# Mutating a minibinder against a bacterial carbonic anhydrase

The target was a bacterial carbonic anhydrase, with this sequence: MNNIFTIPNDKLDMHECPLVVIKCIDFRFRQTDQEFVERCLGFDNFDLFAWPGAAKDVLKNNGFKTSFIEYVVAVSRGLHKVKKLLLLWHWDCGAYGGSKAFSSAEEEKAAYLKDISIVKDMLSKELPGDLEIIMAYSKIGPQGLEYCVVE

The starting minibinder was: FTLSEAERREIARRVDAASGVEDPSVISARMILDAAAVLKRAGGPGVSDRQLRRRAFELLREVYRERRAQ

Computed backbone of the complex, before any changes:
Amino acid sequence: MNNIFTIPNDKLDMHECPLVVIKCIDFRFRQTDQEFVERCLGFDNFDLFAWPGAAKDVLKNNGFKTSFIEYVVAVSRGLHKVKKLLLLWHWDCGAYGGSKAFSSAEEEKAAYLKDISIVKDMLSKELPGDLEIIMAYSKIGPQGLEYCVVE
Amino acid sequence: FTLSEAERREIARRVDAASGVEDPSVISARMILDAAAVLKRAGGPGVSDRQLRRRAFELLREVYRERRAQ
């Protein structure tokens, strides 16, 4: 008798997808980030690059930035034909010291927006021009998580 | 898939109304879903909700970029 748990998977013949998502490993946002990408933005298929402080580490860690760019270019773009890159910040981020490190929600938002702008500018110069860069964040609001795209 | 002029103007009105209340560089998830509903009226049979949301998102980004460039 075997105890094999089988899950059907209709994506095994697929080798292309439109999007790569870069986000933090923070478990509190795993399901809600996926719901935002799938149900709001409409992407059922995406590569995932998850790292502690993910998008913020592009600013601080040149080794991470180099590896991230290499994998996005070689794998997501080169093999999977990805055309869009989503960098997703989350609220109460440990890489910023959590929400407690800010005196207000407005200061926390401003810190994320500042880094979003810097990272977008940096990656626009270093990534192939045919990759569209999308910046977004989640915010903890009074009725749950609020997701926003930054243009 | 094409939009009527009235539908394009409705989306632009929604962006303009949001810019009076929200940061003009920010597109909320609600705005994306609302714009997708506008596009659903323009879509014919066989246009999936996923396709509508992607198109609404792309159109909103264009409108927001246009407003910022002015």
């Amino acid at each position: 008798m075997n105890n094999i748990f089988t899950i059907p998977n209709d994506k095994l013949d697929m080798h292309e997808c439109p999007l790569v998502v870069i986000k933090c490993i923070d478990f509190r946002f795993r399901q809600t980030d996926q719901e935002f990408v799938e149900r709001c933005l409409g992407f059922d298929n995406f590569d995932l690059f998850a790292w502690p402080g993910a998008a913020k580490d592009v600013l601080k860690n040149n080794g991470f930035k180099t590896s991230f760019i290499e994998y996005v270019v070689a794998v997501s773009r080169g093999l999977h034909k990805v055309k869009k890159l989503l960098l997703l910040w989350h609220w109460d981020c440990g890489a910023y010291g959590g929400s407690k490190a800010f005196s207000s929600a407005e200061e926390e938002k401003a810190a994320y927006l500042k880094d979003i702008s810097i990272v977008k500018d940096m990656l626009s110069k270093e990534l192939p021009g045919d990759l569209e860069i999308i910046m977004a964040y989640s915010k903890i609001g009074p009725q749950g998580l609020e997701y926003c795209v930054v243009e | 898939f094409t939009l009527s002029e009235a539908e394009r103007r409705e989306i632009a009105r929604r962006v303009d109304a949001a810019s009076g209340v929200e940061d003009p560089s920010v597109i909320s998830a609600r705005m994306i879903l609302d714009a997708a509903a506008v596009l659903k009226r323009a879509g014919g049979p066989g246009v999936s909700d996923r396709q509508l949301r992607r198109r609404a998102f792309e159109l909103l980004r264009e409108v927001y970029r246009e407003r910022r460039a002015q």

Nothing was tested at the bench; the structures and all changes in binding were computed predictions.

## The binder's strand and helix 2

Round 1 changed Ala29 to Ser in the binder's helix 2. The alanine had rested against target Phe36 and Tyr147, with a main-chain hydrogen bond to the latter. Predicted binding was stronger, and the variant became the parent sequence. Ser29 lost the Phe36 contact but kept those with Tyr147 and added a hydrogen bond to its backbone. A small hydroxyl probably suited this spot because it could reach the target's main chain without needing much room.

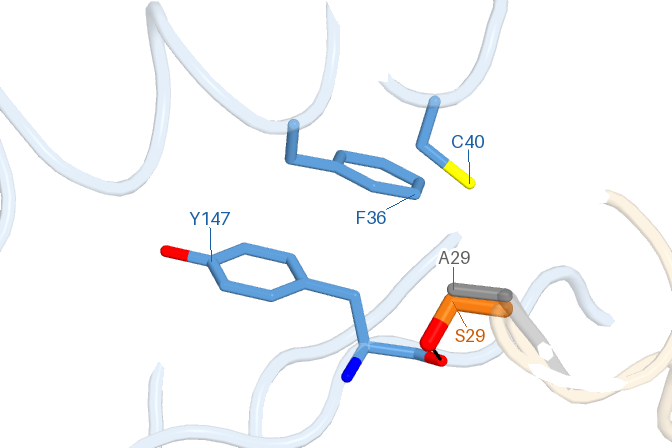
Binder Ala29 to Ser, with the old side chain in gray, the new one in orange, and target Phe36, Cys40 and Tyr147 in blue. Here and below, any dashes link polar atoms that lie close in one sampled model; the text goes by what most predictions agree on, which may be fewer bonds.

Round 2 changed Ser28 to Asn in the binder's strand, where the serine had only grazed target Tyr147 and Cys148. The calculation disfavored the mutation, and it was dropped. Asn28 grazed the same residues, so the contacts did not explain the loss, though asparagine is generally a poor strand former.

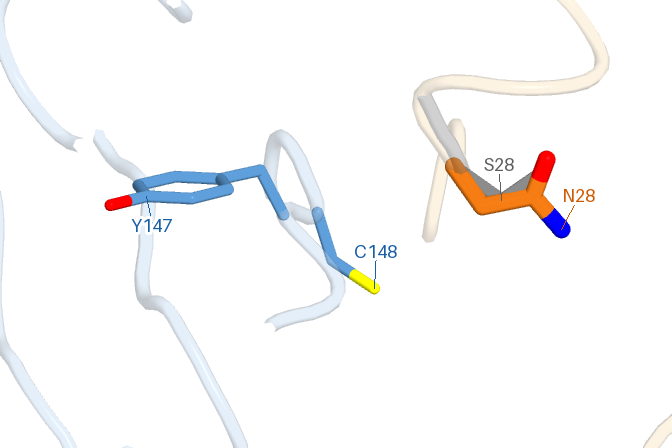
Binder Ser28 to Asn beside target Tyr147 and Cys148.

## Helices 2 and 3 around target Cys40 to Asp44

Round 3 combined Ile32 to Phe in helix 2 with Phe57 to Ile in helix 3. Ile32 had leaned on target Cys40, and Phe57 on a hydrophobic patch of target Leu41, Ile134 and Val149. The modelled interface deteriorated sharply, and the pair was discarded. The binder could no longer be placed reliably on the target, and this round alone could not show which mutation was responsible.

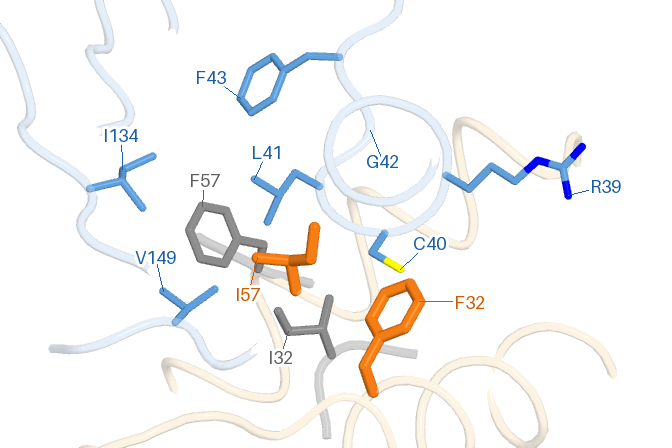
Binder Ile32 to Phe and Phe57 to Ile, with target residues including Cys40, Leu41, Ile134 and Val149.

Round 4 paired Phe57 to Ile, over that same patch, with Arg65 to Asn further along helix 3. Arg65 had formed salt bridges with target Glu132 and Glu151. The modelled interaction got weaker, so the parent sequence stayed. Ile57 found no lasting contact, while Asn65 touched and hydrogen-bonded to Glu151 alone; elsewhere, binder Val26 picked up target Tyr137. Removing a positive charge beside the glutamates was one plausible cost.

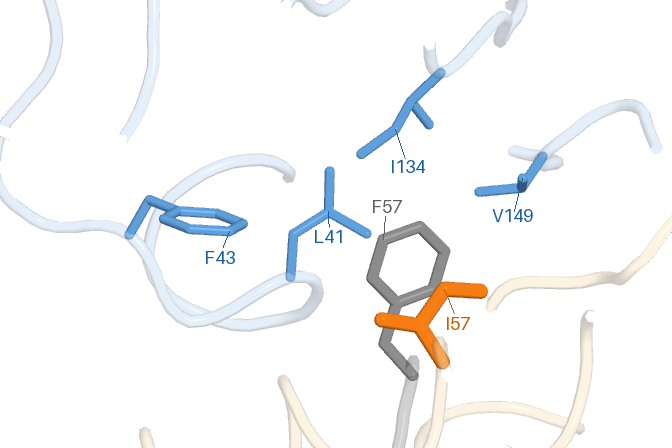
Binder Phe57 to Ile in the double mutant, with target Leu41, Phe43, Ile134 and Val149.

Round 5 made Phe57 to Ile by itself, removing the ring that had covered target Leu41, Ile134 and Val149. This was favored by the calculation and carried forward. Ile57 touched only Leu41, binder Ile27 gained packing against target Val149, and binder Arg65 lost its bridge to target Glu132. The smaller side chain may have let the strand settle closer. In hindsight, the losses in rounds 3 and 4 pointed to the bulky Phe32 and the uncharged Asn65, at least alongside Ile57.

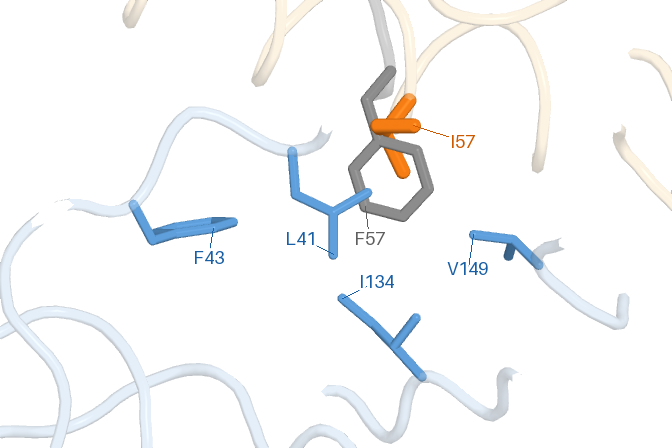
Binder Phe57 to Ile alone, with target Leu41, Phe43, Ile134 and Val149.

Round 6 changed Arg50 to Gln in helix 3. The arginine had lain against target loop residues Gly42 and Asp44, forming a salt bridge with the aspartate. Predicted binding hardly moved, and Arg50 was retained. Gln50 still met Gly42 and hydrogen-bonded to Asp44, although binder Arg53 stopped packing against target Arg39. The salt bridge apparently contributed little, as is common on exposed surfaces.

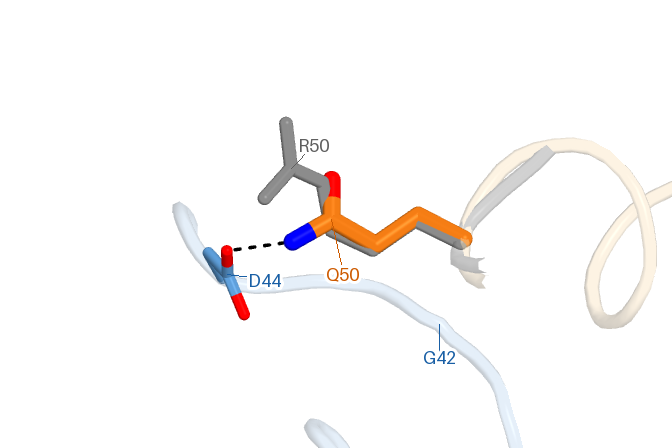
Binder Arg50 to Gln next to target Gly42 and Asp44.

Round 7 tried Arg50 to Lys at the same target loop, together with Ser25 to Thr just before the binder's strand. Ser25 had shared a main-chain hydrogen bond with target Glu151. The calculation showed no real preference, and neither mutation was kept. Lys50 preserved the Gly42 contact and the Asp44 bridge, and Thr25 the backbone bond, as might be expected of conservative swaps.

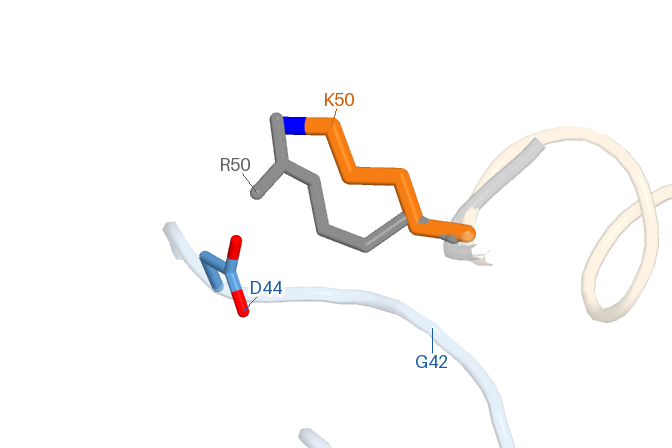
Binder Arg50 to Lys next to target Gly42 and Asp44.

## The strand and its flanking residues

Round 8 changed Ser25 to Tyr, putting a large ring on the loop residue whose backbone bonded to target Glu151. The modelled interaction was about as strong as before, and the serine stayed. Tyr25 made the same bond and nothing more, suggesting that this position worked through its main chain.

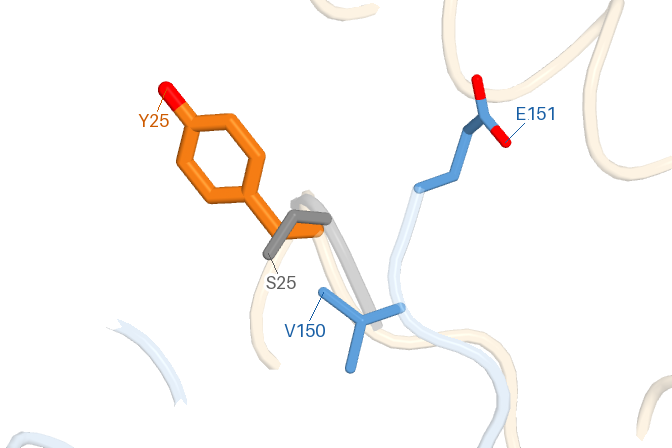
Binder Ser25 to Tyr near target Val150 and Glu151.

Round 9 changed Asp23 to Glu in the binder's loop, where the aspartate had just brushed Lys109 and Leu113 on a target helix. Predicted binding was essentially unchanged, and the mutation was not adopted. The longer glutamate did reach Lys109, lying against it and forming a salt bridge. The cost of ordering and desolvating flexible, charged side chains may have cancelled the gain.

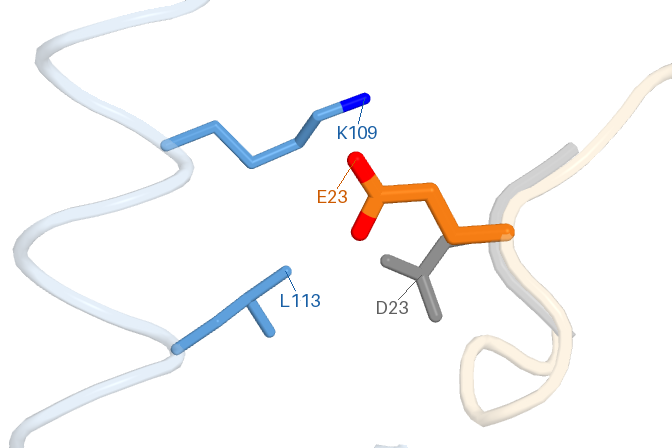
Binder Asp23 to Glu with target Lys109 and Leu113.

Round 10 introduced Ser28 to Phe in the strand and Leu33 to Phe in helix 2. Ser28 had been at the fringe of target Tyr147 and Cys148, while Leu33 had sat against target Cys40. The calculation heavily disfavored the pair, which was rejected. No trustworthy binding arrangement emerged. Either ring might have crowded the interface, but neither was tested separately.

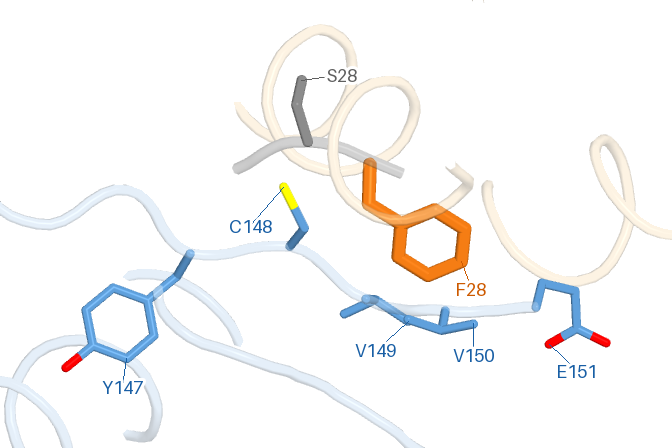
Binder Ser28 to Phe, laid onto the earlier design's pose, with target Tyr147 through Glu151.

## The helical face near target Gly42 and Lys84

Round 11 changed Arg54 to Tyr in helix 3. The arginine had lain along target Gly42 and Phe43 and hydrogen-bonded to the Gly42 backbone. Predicted binding was far weaker, so Arg54 remained. The variant's position on the target was too uncertain to read contacts from. A rigid ring probably could not copy the way arginine both follows a loop and donates a hydrogen bond to it.

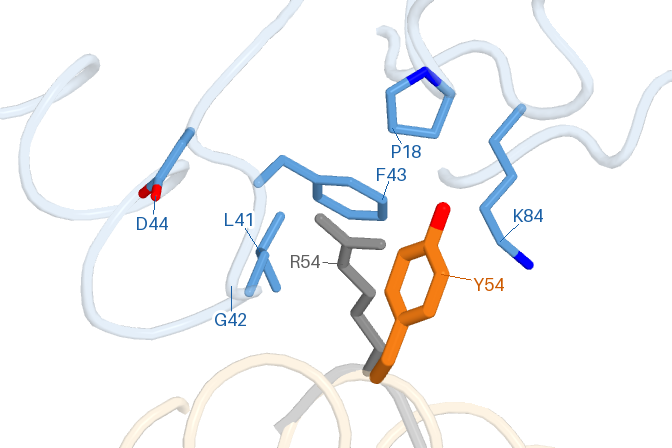
Binder Arg54 to Tyr among target residues including Gly42, Phe43, Asp44 and Lys84.

Round 12 combined Ser29 to Thr in helix 2 with Glu58 to Phe in helix 3. Ser29 had touched target Tyr147 and bonded to its backbone, and Glu58 had formed a salt bridge with target Lys84. The modelled interaction got much weaker, and both mutations were dropped. Thr29 kept the hydrogen bonds but packed against target Cys40 instead, while binder Leu33 lost its Cys40 contact. Phe58 made no stable contact. The missing salt bridge, crowding by threonine's methyl group, or both could have been responsible.

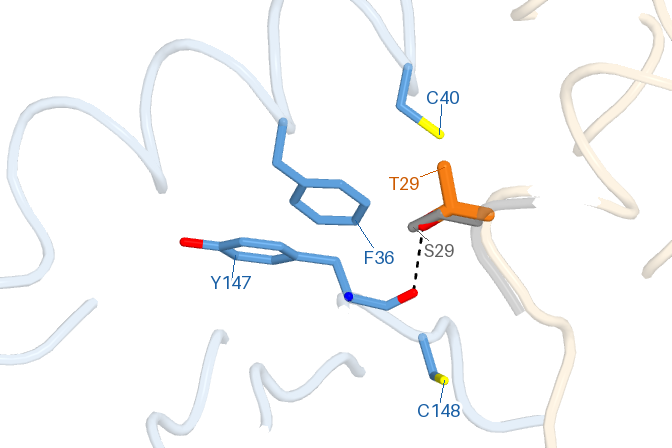
Binder Ser29 to Thr with target Phe36, Cys40, Tyr147 and Cys148.

Round 13 made Arg50 to Ser and Ile57 to Leu, both in helix 3. Arg50 had contacted target Gly42 and bridged to Asp44, and Ile57 had touched target Leu41. The modelled interface improved, making this the new parent sequence. Ser50 kept only the Gly42 contact, and Leu57 rested on target Val149 instead of Leu41. Leucine generally fits a helix better than isoleucine and may have suited the patch, but the gain could not be assigned to either mutation alone.

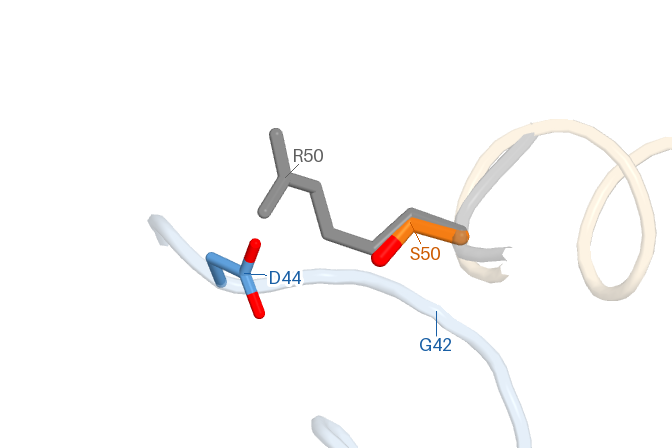
Binder Arg50 to Ser next to target Gly42 and Asp44.

## The strand pairing and the interface periphery

Round 14 joined Ser25 to Thr with Ala37 to Glu in helix 2. Ser25 had made its backbone bond to target Glu151, whereas Ala37 had no persistent partner on the target. Predicted binding stayed level, and the parent sequence was retained. Thr25 kept the bond and Glu37 engaged nothing, so the added charge probably lay clear of the interface.

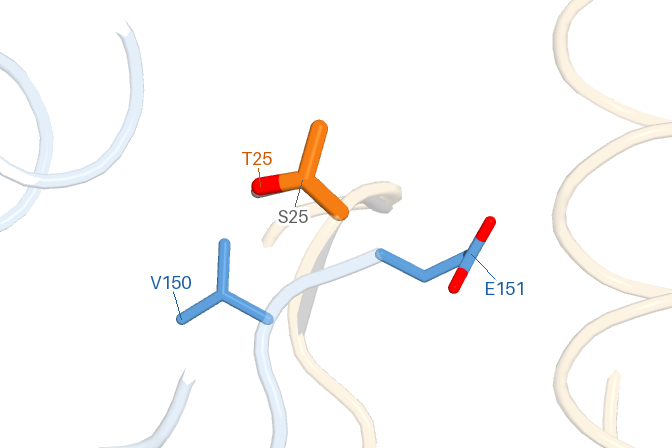
Binder Ser25 to Thr near target Val150 and Glu151.

Round 15 changed Val26 to Tyr in the binder's strand, where the valine had nestled against target strand residues Tyr137 and Cys148. The modelled interface deteriorated badly, and the valine was kept. Tyr26 only skimmed target Lys109, Tyr137, Val149 and Val150, and binder Ile27 lost its packing against target Glu151. The ring was likely too large for the site and disturbed the neighboring strand contacts.

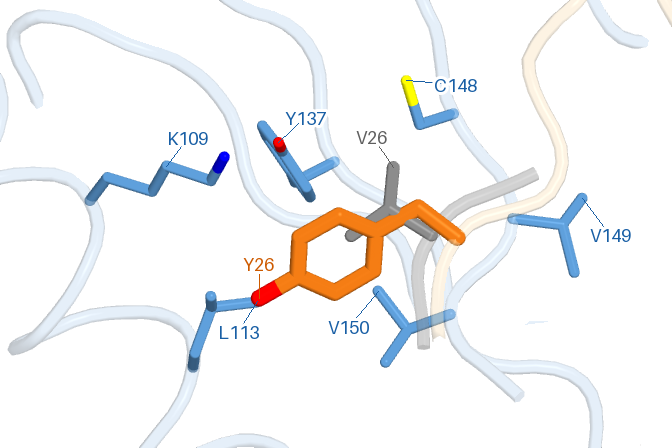
Binder Val26 to Tyr with target Lys109, Leu113, Tyr137 and Cys148 through Val150.

Round 16 combined Arg8 to Lys in helix 1 with Ser25 to Thr. Arg8 had not engaged the target consistently, and Ser25 had held target Glu151 through the backbone. The calculation was indifferent, so neither mutation was carried forward. Lys8 also lacked a partner and Thr25 preserved the bond, which presumably left the interface much as it was.

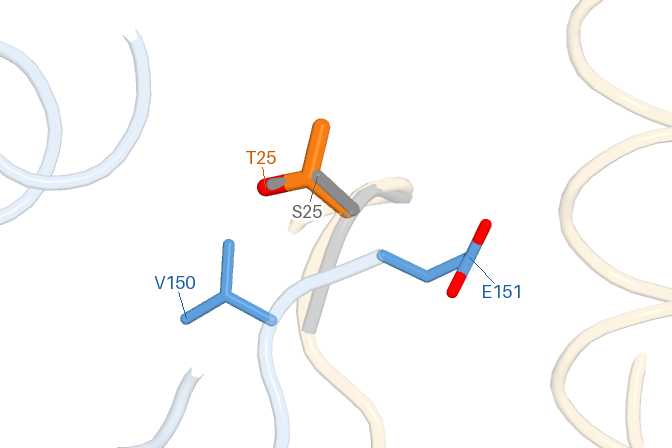
Binder Ser25 to Thr, with target Val150 and Glu151 alongside.

Round 17 changed Val38 to Ser, at a helix 2 position with no sustained target contact. The modelled interaction was little altered, and the parent sequence stood. Ser38 did not engage the target either, which probably explained the tolerance. Binder Ile27 lost its packing against target Glu151 here too, suggesting that this loss alone had not caused the drop in round 15.

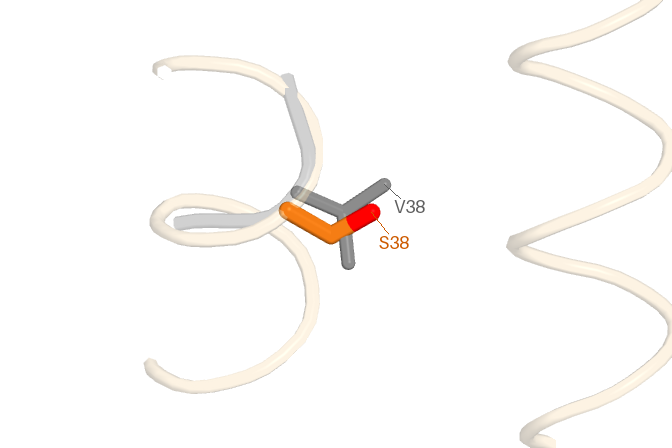
Binder Val38 to Ser, with no target residue near enough to be drawn.

Round 18 changed Ser50 to Ala in helix 3, where the serine had touched target Gly42. Predicted binding was about the same, and Ser50 stayed. Ala50 met Gly42 as well, and binder Val26 gained a contact with target Leu113. The hydroxyl therefore seemed dispensable, in line with the tolerance this position had already shown.

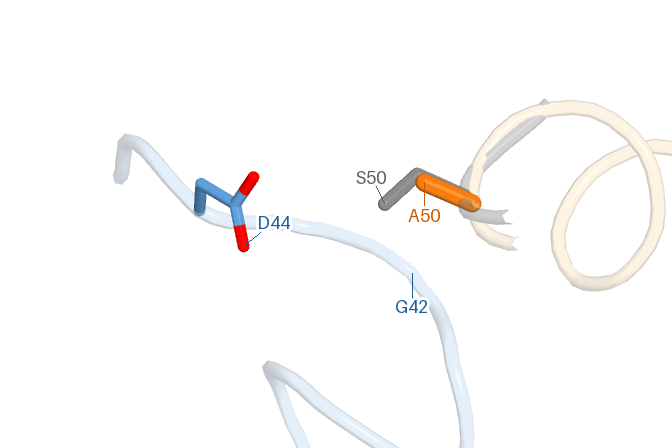
Binder Ser50 to Ala next to target Gly42 and Asp44.

## The interface as a whole

The best design came from round 13 and differed from the start by Ala29 to Ser, Arg50 to Ser and Phe57 to Leu. Its predicted binding was far stronger than that of the starting minibinder, and its interface was modelled with confidence.

Its sequence was: FTLSEAERREIARRVDAASGVEDPSVISSRMILDAAAVLKRAGGPGVSDSQLRRRALELLREVYRERRAQ

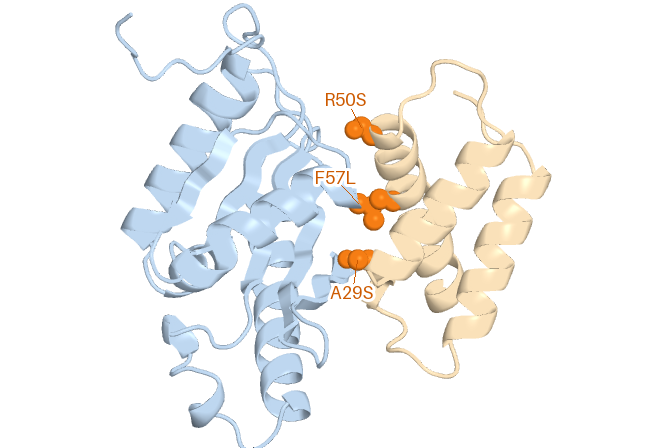
The whole final complex, with the target in pale blue, the binder in pale orange and the side chains that differ from the start as orange spheres.

The predictions favored a binder that paired its backbone with target Tyr147, Val149 and Glu151 through positions 29, 27 and 25. That pairing went with compact, branched hydrophobic residues at binder Val26 and Ile27, serine over asparagine at 28, and a small hydroxyl at 29 to bond with the target's backbone. Position 25 accepted serine, threonine or tyrosine.

On the binder's helices, the favored design put aliphatic Ile32 and Leu33 against target Cys40, and a medium-sized aliphatic residue in place of phenylalanine at 57. Binder Arg53 and Arg54 hydrogen-bonded to the target backbone at Arg39 and Gly42. Binder Glu58 met target Lys84, and binder Arg61, Arg65 and Arg68 lined the acidic region around target Glu132 and Glu151. Of these charged residues, only Arg54 was mutated alone, so the case for the others was less direct. Position 50 needed no charge, and an extra salt bridge from 23 brought no predicted benefit.

The main thing the predictions argued against was new aromatic bulk at closely fitted positions. Tyrosine at binder position 26 or 54 was heavily disfavored on its own, as were the double mutants that placed phenylalanine at 32, at 58, or at both 28 and 33.